Q: The target is a DUF4468 domain-containing protein from Acinetobacter: MKNYLLGLGFILSLTGCAGMPTPTDKPFTEVTQIVELPGQSKDKLFESSKIWMAKNFKSSNDVIQYADKNTGSIIGKGTIQYPCKGFMDCSAFGKDYIGFTLKIDTKDNKARISFADLTWKSMPSVNAGVVNRGGEFPLRTVQMQAQVKEKLDSIIEQYKSDVVKQQSDNW

The starting design is a 64-residue minibinder: SEFERKFGKVKKKHEKILQKTIKENPGDGLKIFNAIPFFMKQMEQALQVLLEEDRKRKAKEENQ

The predicted pose of the binder on its target:
């Protein structure tokens, strides 16, 4: 008796206090940044970026789909774990993924990093005989877009740091 | 609005399912607690479906 009253009160707090997800009319189809990398040649950045993509987005699918040294462009597909925050959010979404197309364009002293074709890949699950079959969904709420943007921006900052460290290992 | 009415029905449906889970598992706080995130995710999925349907309808109206 007491346990389901506590559980019901907790759920009502989440749904009543947290509010509803907020829809947006703004498309969220890509996250793009140009990162400044002084002292890094186009060719070094191109090679370092291929290694970085292979290390960070390896999945059951091939990550790198296209790489052209002459243009300095690399295109791949990948996923990241859903960027959940906090215990309840991660219990709900922590087994899910965000899918994307990643393009890196390299030039002397800079790179442009672009995540595009963003989707939420919801994994199947079952609870108490109720089946969630999952699926692939666009990102059409402010809350989900903010979580994904924050995570992808953080990943681009990691790229900036990682390619600098790789360059210090020249031989 | 039609969107708000449809989403309200989805929310009410999932609240009923969660209440049923609580009723059927008295004294099992862990099972009840684990049901909450499952239904949160189902609500978010339903919301994305309704938002996509609304986008498609508006796009069709703009092309007419």

Where do they meet?

A: Mostly along the binder's second helix. It lies across a helical patch of the target around Met88 and Phe93, strand residues including Trp120, Ser122, Asn132 and Phe137, and loops carrying Asp96 and Arg140. The binder's first helix reaches target Ile11, Met20 and Pro23. All structures and binding effects here are computed estimates that await experimental confirmation.

Q: Does Q45I/R55E/A59K bind more strongly or more poorly than the start?

A: More poorly, by prediction. Binder Gln45 rests against target Trp120 and Phe137 and hydrogen-bonds to Ser122 and Asn132, bonds an isoleucine side chain cannot make. That may outweigh relieving the repulsion between binder Arg55 and target Arg140, while binder Ala59 has no steady partner. The candidate has no reliable modelled placement, and the swaps' effects cannot be separated.

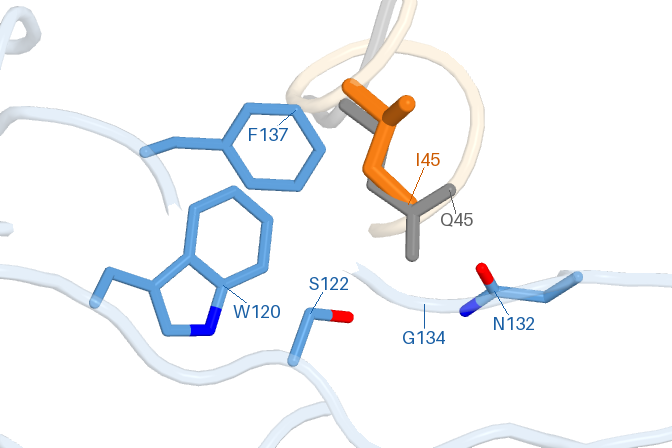
Q45I is shown with the old side chain gray, the new one orange, and target residues including Trp120, Ser122 and Asn132 blue. The close-ups each come from a single predicted structure, whose polar contacts are dashed; the description keeps to bonds found in a majority of the models.

Q: How should F7V rank against the start?

A: Below it in predicted binding. Phe7, on the binder's first helix, leans on target Met20. Valine is hydrophobic too but may be too short to reach, though the new arrangement is uncertain.

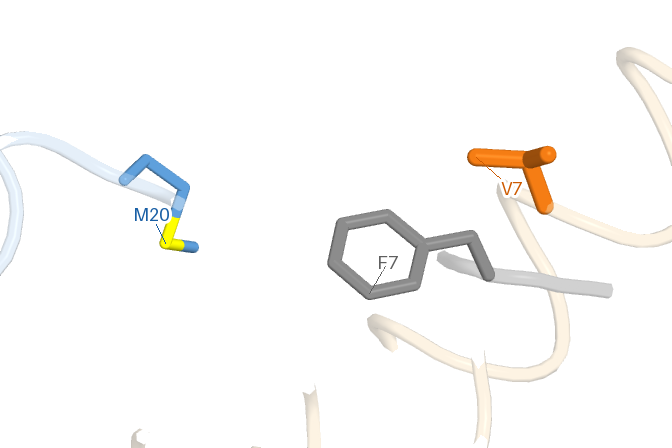
F7V is shown beside target Met20.

Q: Does F38I change the stability of the association?

A: Yes, it is predicted to become less stable. Binder Phe38 lies against target Ser125, Val126, Asn127, Val130 and Asn132. A flat ring plausibly covers this strand surface better than branched isoleucine, for which no dependable structure emerges.

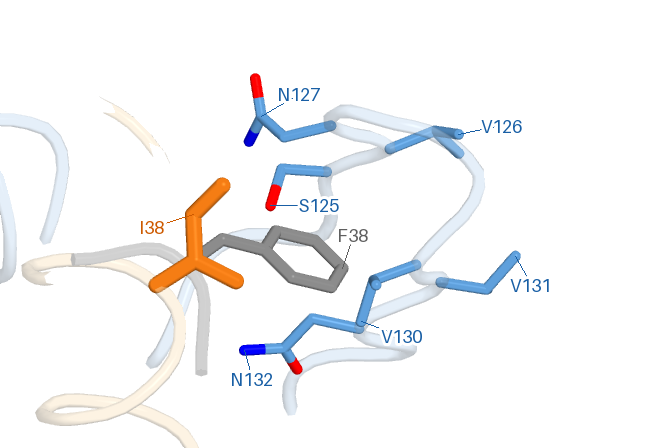
F38I is shown with target Ser125, Val126, Asn127, Val130 and Asn132.

Q: Is M40F better, worse or a tie?

A: A predicted tie, so the start stays. Binder Met40 touches target Met88, whereas phenylalanine touches Leu14, apparently trading one hydrophobic contact for another. Binder Gln42 and Gln48 gain hydrogen bonds and Lys41 loses some packing, with no net benefit.

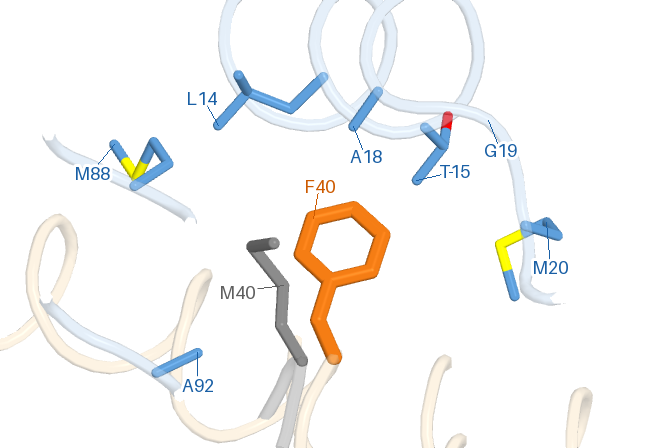
M40F is shown with target residues including Leu14 and Met88.

Q: Is I36Y worth making?

A: Not for binding, where little change is expected. Binder Ile36 meets target Phe10, and tyrosine meets Leu14 instead, while binder Ile17 picks up target Val130. The site seems to accommodate a ring without rewarding it, so the swap is left out.

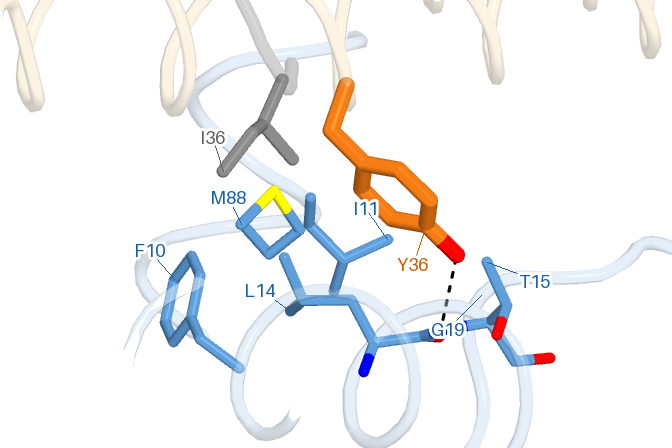
I36Y is shown with target residues including Phe10 and Leu14.

Q: Following I36Y/Q42M/L51R, how does the binder compare?

A: Its predicted binding is far worse, with no trustworthy placement. I36Y alone is neutral, which points to the other swaps or the combination. Methionine removes binder Gln42's amide beside target Asn132. Binder Leu51 sits against target Pro23 and Arg140, where a new arginine might be too bulky or place its charge badly.

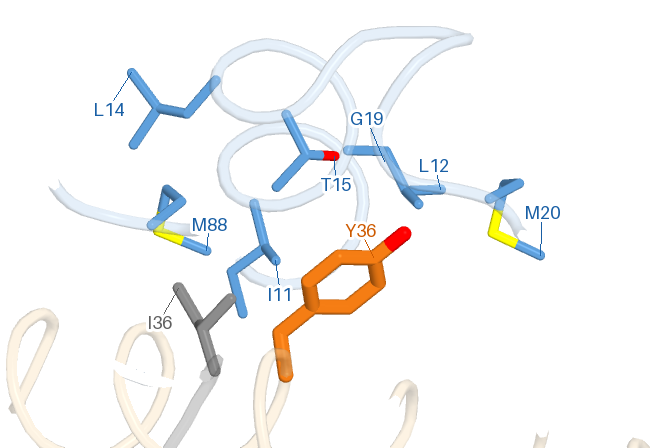
I36Y, from this combination, is shown near target Ile11, Leu14, Thr15 and Met88.

Q: Would you expect F7W/I22V/P37D to bind more weakly or more strongly?

A: More weakly, according to the prediction. Binder Phe7 contacts target Met20, Ile22 only grazes target Gly7 and Ile11, and Pro37 nestles against target Met88, Ser91 and Ala92. Burying aspartate's charge there could be costly, but with simultaneous swaps and no settled structure, that remains a guess.

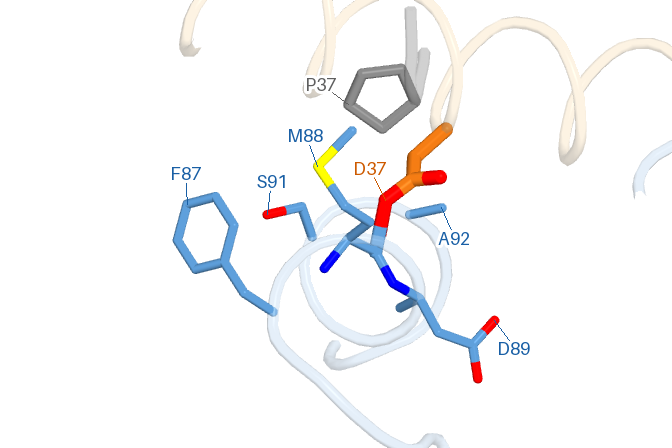
P37D is shown with target residues including Met88, Asp89, Ser91 and Ala92.

Q: Where does Q45G rank?

A: Far below the start in computed binding. Glycine removes binder Gln45's hydrogen bonds to target Ser122 and Asn132 along with its packing against Trp120 and Phe137. It also tends to loosen helices. Both effects may contribute, although the new complex cannot be modelled reliably.

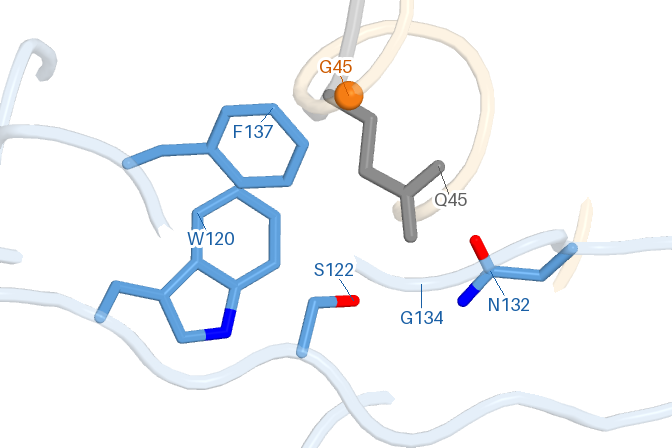
Q45G is shown with target Trp120, Ser122, Asn132 and Phe137.

Q: What does F7D/I32K/E52K do to the stability of the complex?

A: Predicted stability falls sharply, and no clear binding geometry remains. Binder Glu52 forms a salt bridge with target Arg140, which lysine would probably repel. F7D replaces the ring against target Met20 with a charge, while binder Ile32 has no lasting target contact. Each swap's share is unknown.

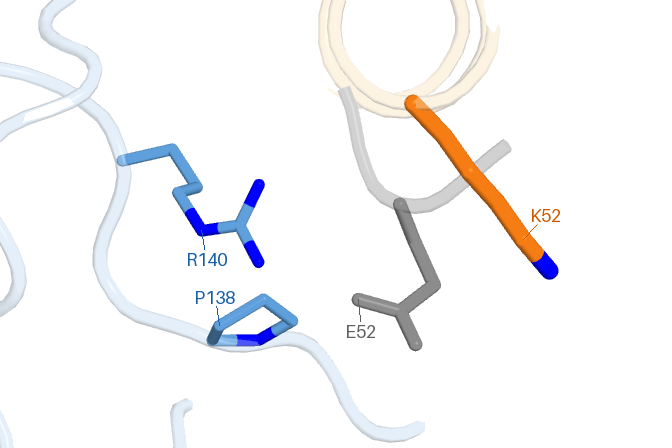
E52K is shown with target Pro138 and Arg140.

Q: How would you tag E44A: better, worse or tie?

A: Tie, as computed. Binder Glu44 contacts target Phe93, Trp120 and Met144 and hydrogen-bonds to Thr141. Alanine keeps only the aromatic neighbours, while binder Lys11 and Leu47 gain contacts with target Met20 and Pro23. The hydrogen bond looks dispensable.

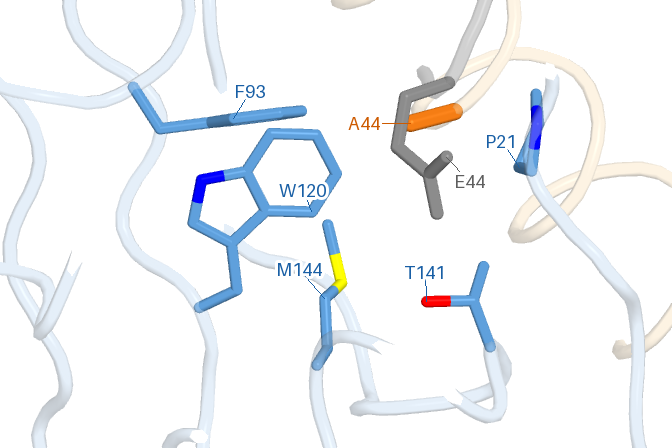
E44A is shown with target Phe93, Trp120, Thr141 and Met144.

Q: Is D28L worth considering?

A: Probably not, as binding is predicted to fall steeply. Asp28 sits in the loop between the binder's helices and has no steady target partner, so contacts do not explain this. It may support the turn, but the variant gives no dependable structure to check.

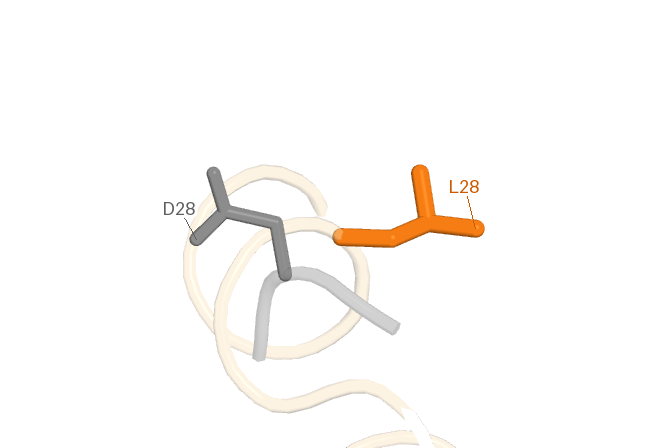
D28L is shown with no target residue close enough to draw.

Q: After E44Y, how does binding compare with the start?

A: It is predicted to be comparable. Tyrosine keeps target Phe93 and Trp120 and adds Pro21, but gives up Met144 and the Thr141 hydrogen bond. Since alanine also ties, size alone seems to matter little at binder position 44. Neither swap is kept.

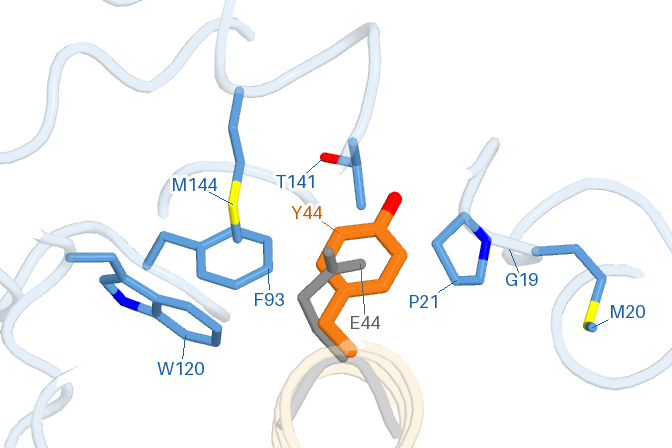
E44Y is shown with target Pro21, Phe93, Trp120, Thr141 and Met144.

Q: Does K41W bind more tightly or more loosely?

A: Far more loosely, in the prediction. Binder Lys41 lies along target Ala92, Phe93 and Trp120, forms a salt bridge with Asp96, and hydrogen-bonds to Ser122 and the Met123 backbone. Tryptophan has neither the slender chain nor the charged tip, which probably explains why no convincing fit appears.

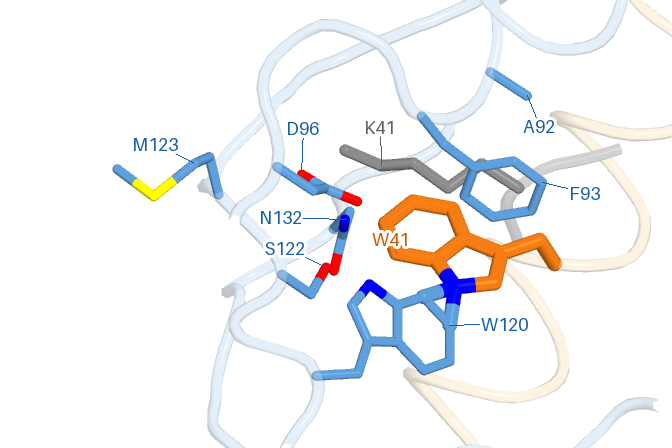
K41W is shown with target Phe93, Asp96, Trp120, Ser122 and Met123.

Q: How should P37A be ranked?

A: Far above the start in predicted binding, so it becomes the best design so far. Alanine keeps proline's contacts with target Ser91 and Ala92 but loses Met88. Proline lacks the backbone NH that a helix uses for hydrogen bonding, so alanine plausibly steadies the binder's second helix. Elsewhere, binder Phe33 gains target Ser91, Ile17 gains target Val130, and Gln42 hydrogen-bonds to target Asn132, though some other packing is lost.

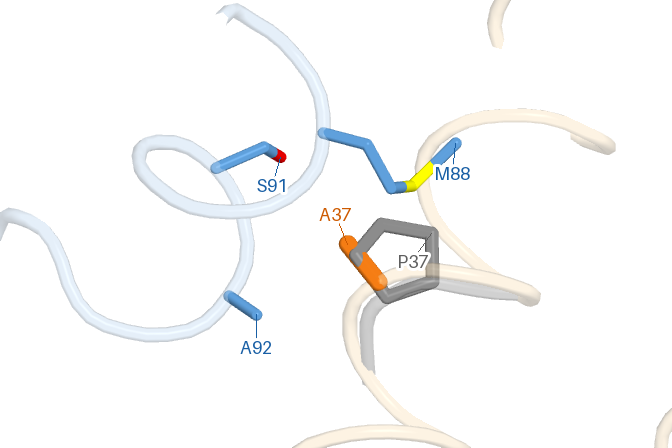
P37A is shown with target Met88, Ser91 and Ala92.

Q: Does adding L47V alter the stability of the association?

A: Yes, it is predicted to become more stable, and the swap is carried forward with P37A. Binder Leu47 touches target Pro21 and Pro23; valine keeps both and adds Thr141. Binder Phe3, Phe39 and Met43 also gain target Pro23, Met20 and Pro21, respectively. The shorter side chain may let that target loop settle closer.

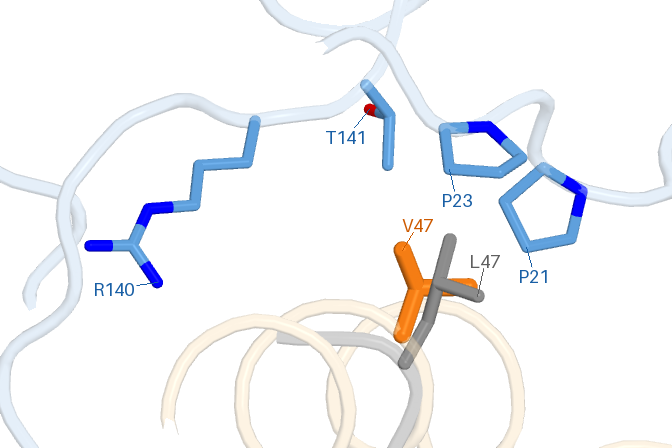
L47V is shown with target Pro21, Pro23, Arg140 and Thr141.

Q: Against the best design so far, is E44Q/Q48V/L51K better, worse or a tie?

A: Better by prediction, and all are kept. Binder Gln44 hydrogen-bonds to target Tyr82 in place of Thr141. Binder Val48 retains packing against target Trp120, Phe137 and Arg140 but loses glutamine's hydrogen bonds to the Pro138 and Arg140 backbone. Binder Lys51 leaves target Pro23, stays against Arg140 and forms a salt bridge with Asp25. No single swap can take the credit.

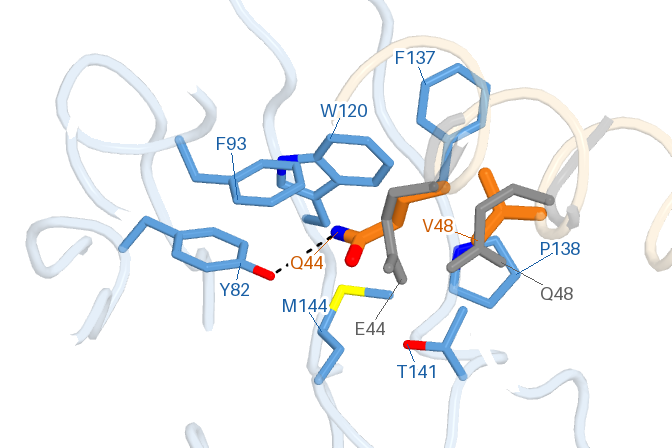
E44Q and Q48V are shown with target residues including Tyr82, Phe93, Trp120 and Phe137.

Q: Is K51S worth adding?

A: Not for binding, which is expected to stay about the same, so Lys51 remains. Serine loses the salt bridge to target Asp25 and only brushes Arg140, while binder Glu52 regains its bridge to that arginine. Either the Asp25 pairing adds little or the other bridge compensates.

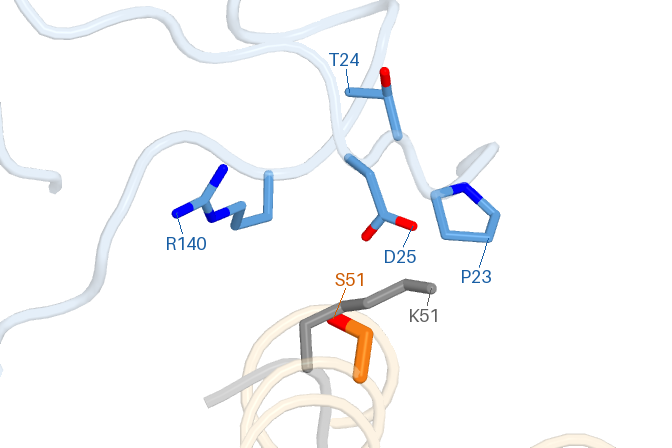
K51S is shown with target Pro23, Thr24, Asp25 and Arg140.

Q: Which candidate is best overall?

A: P37A/E44Q/L47V/Q48V/L51K, which is predicted to bind far better than the start through a well-defined interface. Its sequence is: SEFERKFGKVKKKHEKILQKTIKENPGDGLKIFNAIAFFMKQMQQAVVVLKEEDRKRKAKEENQ

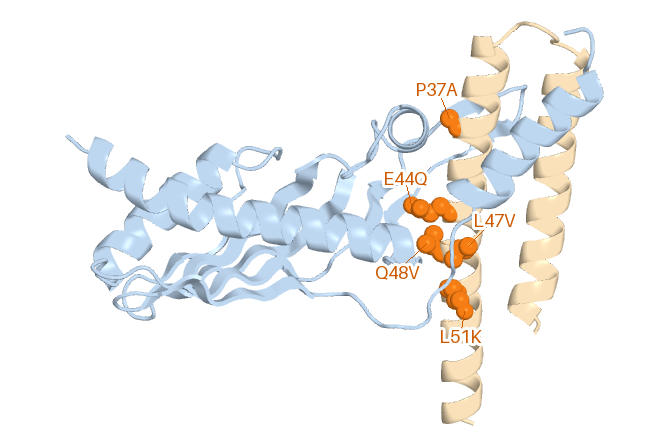
The whole final complex is shown with the target pale blue, the binder pale orange, and side chains that differ from the start as orange spheres.

Q: What does this target want from a binder?

A: The predictions favor a regular second helix that combines hydrophobic cover with well-placed polar groups. Binder Lys41 supplies a positive charge for target Asp96, and binder Gln45 an amide for target Ser122 and Asn132. Phenylalanine is preferred over the smaller branched residues tried at binder position 7, against target Met20, and position 38, against the target's strands.

They also favor compact side chains: alanine at binder position 37, beside target Ser91 and Ala92, and valine at 47, beside target Pro21 and Pro23. Binder Gln44, Val48 and Lys51 are favored as a group, though positions 44 and 51, like 36 and 40, tolerate some alternatives.

In the binder, the predictions argue against proline at 37, tryptophan at 41, glycine at 45 and leucine at loop position 28. Aspartate at 7 or 37 and lysine at 52 are also suspect, but only on the evidence of combined swaps.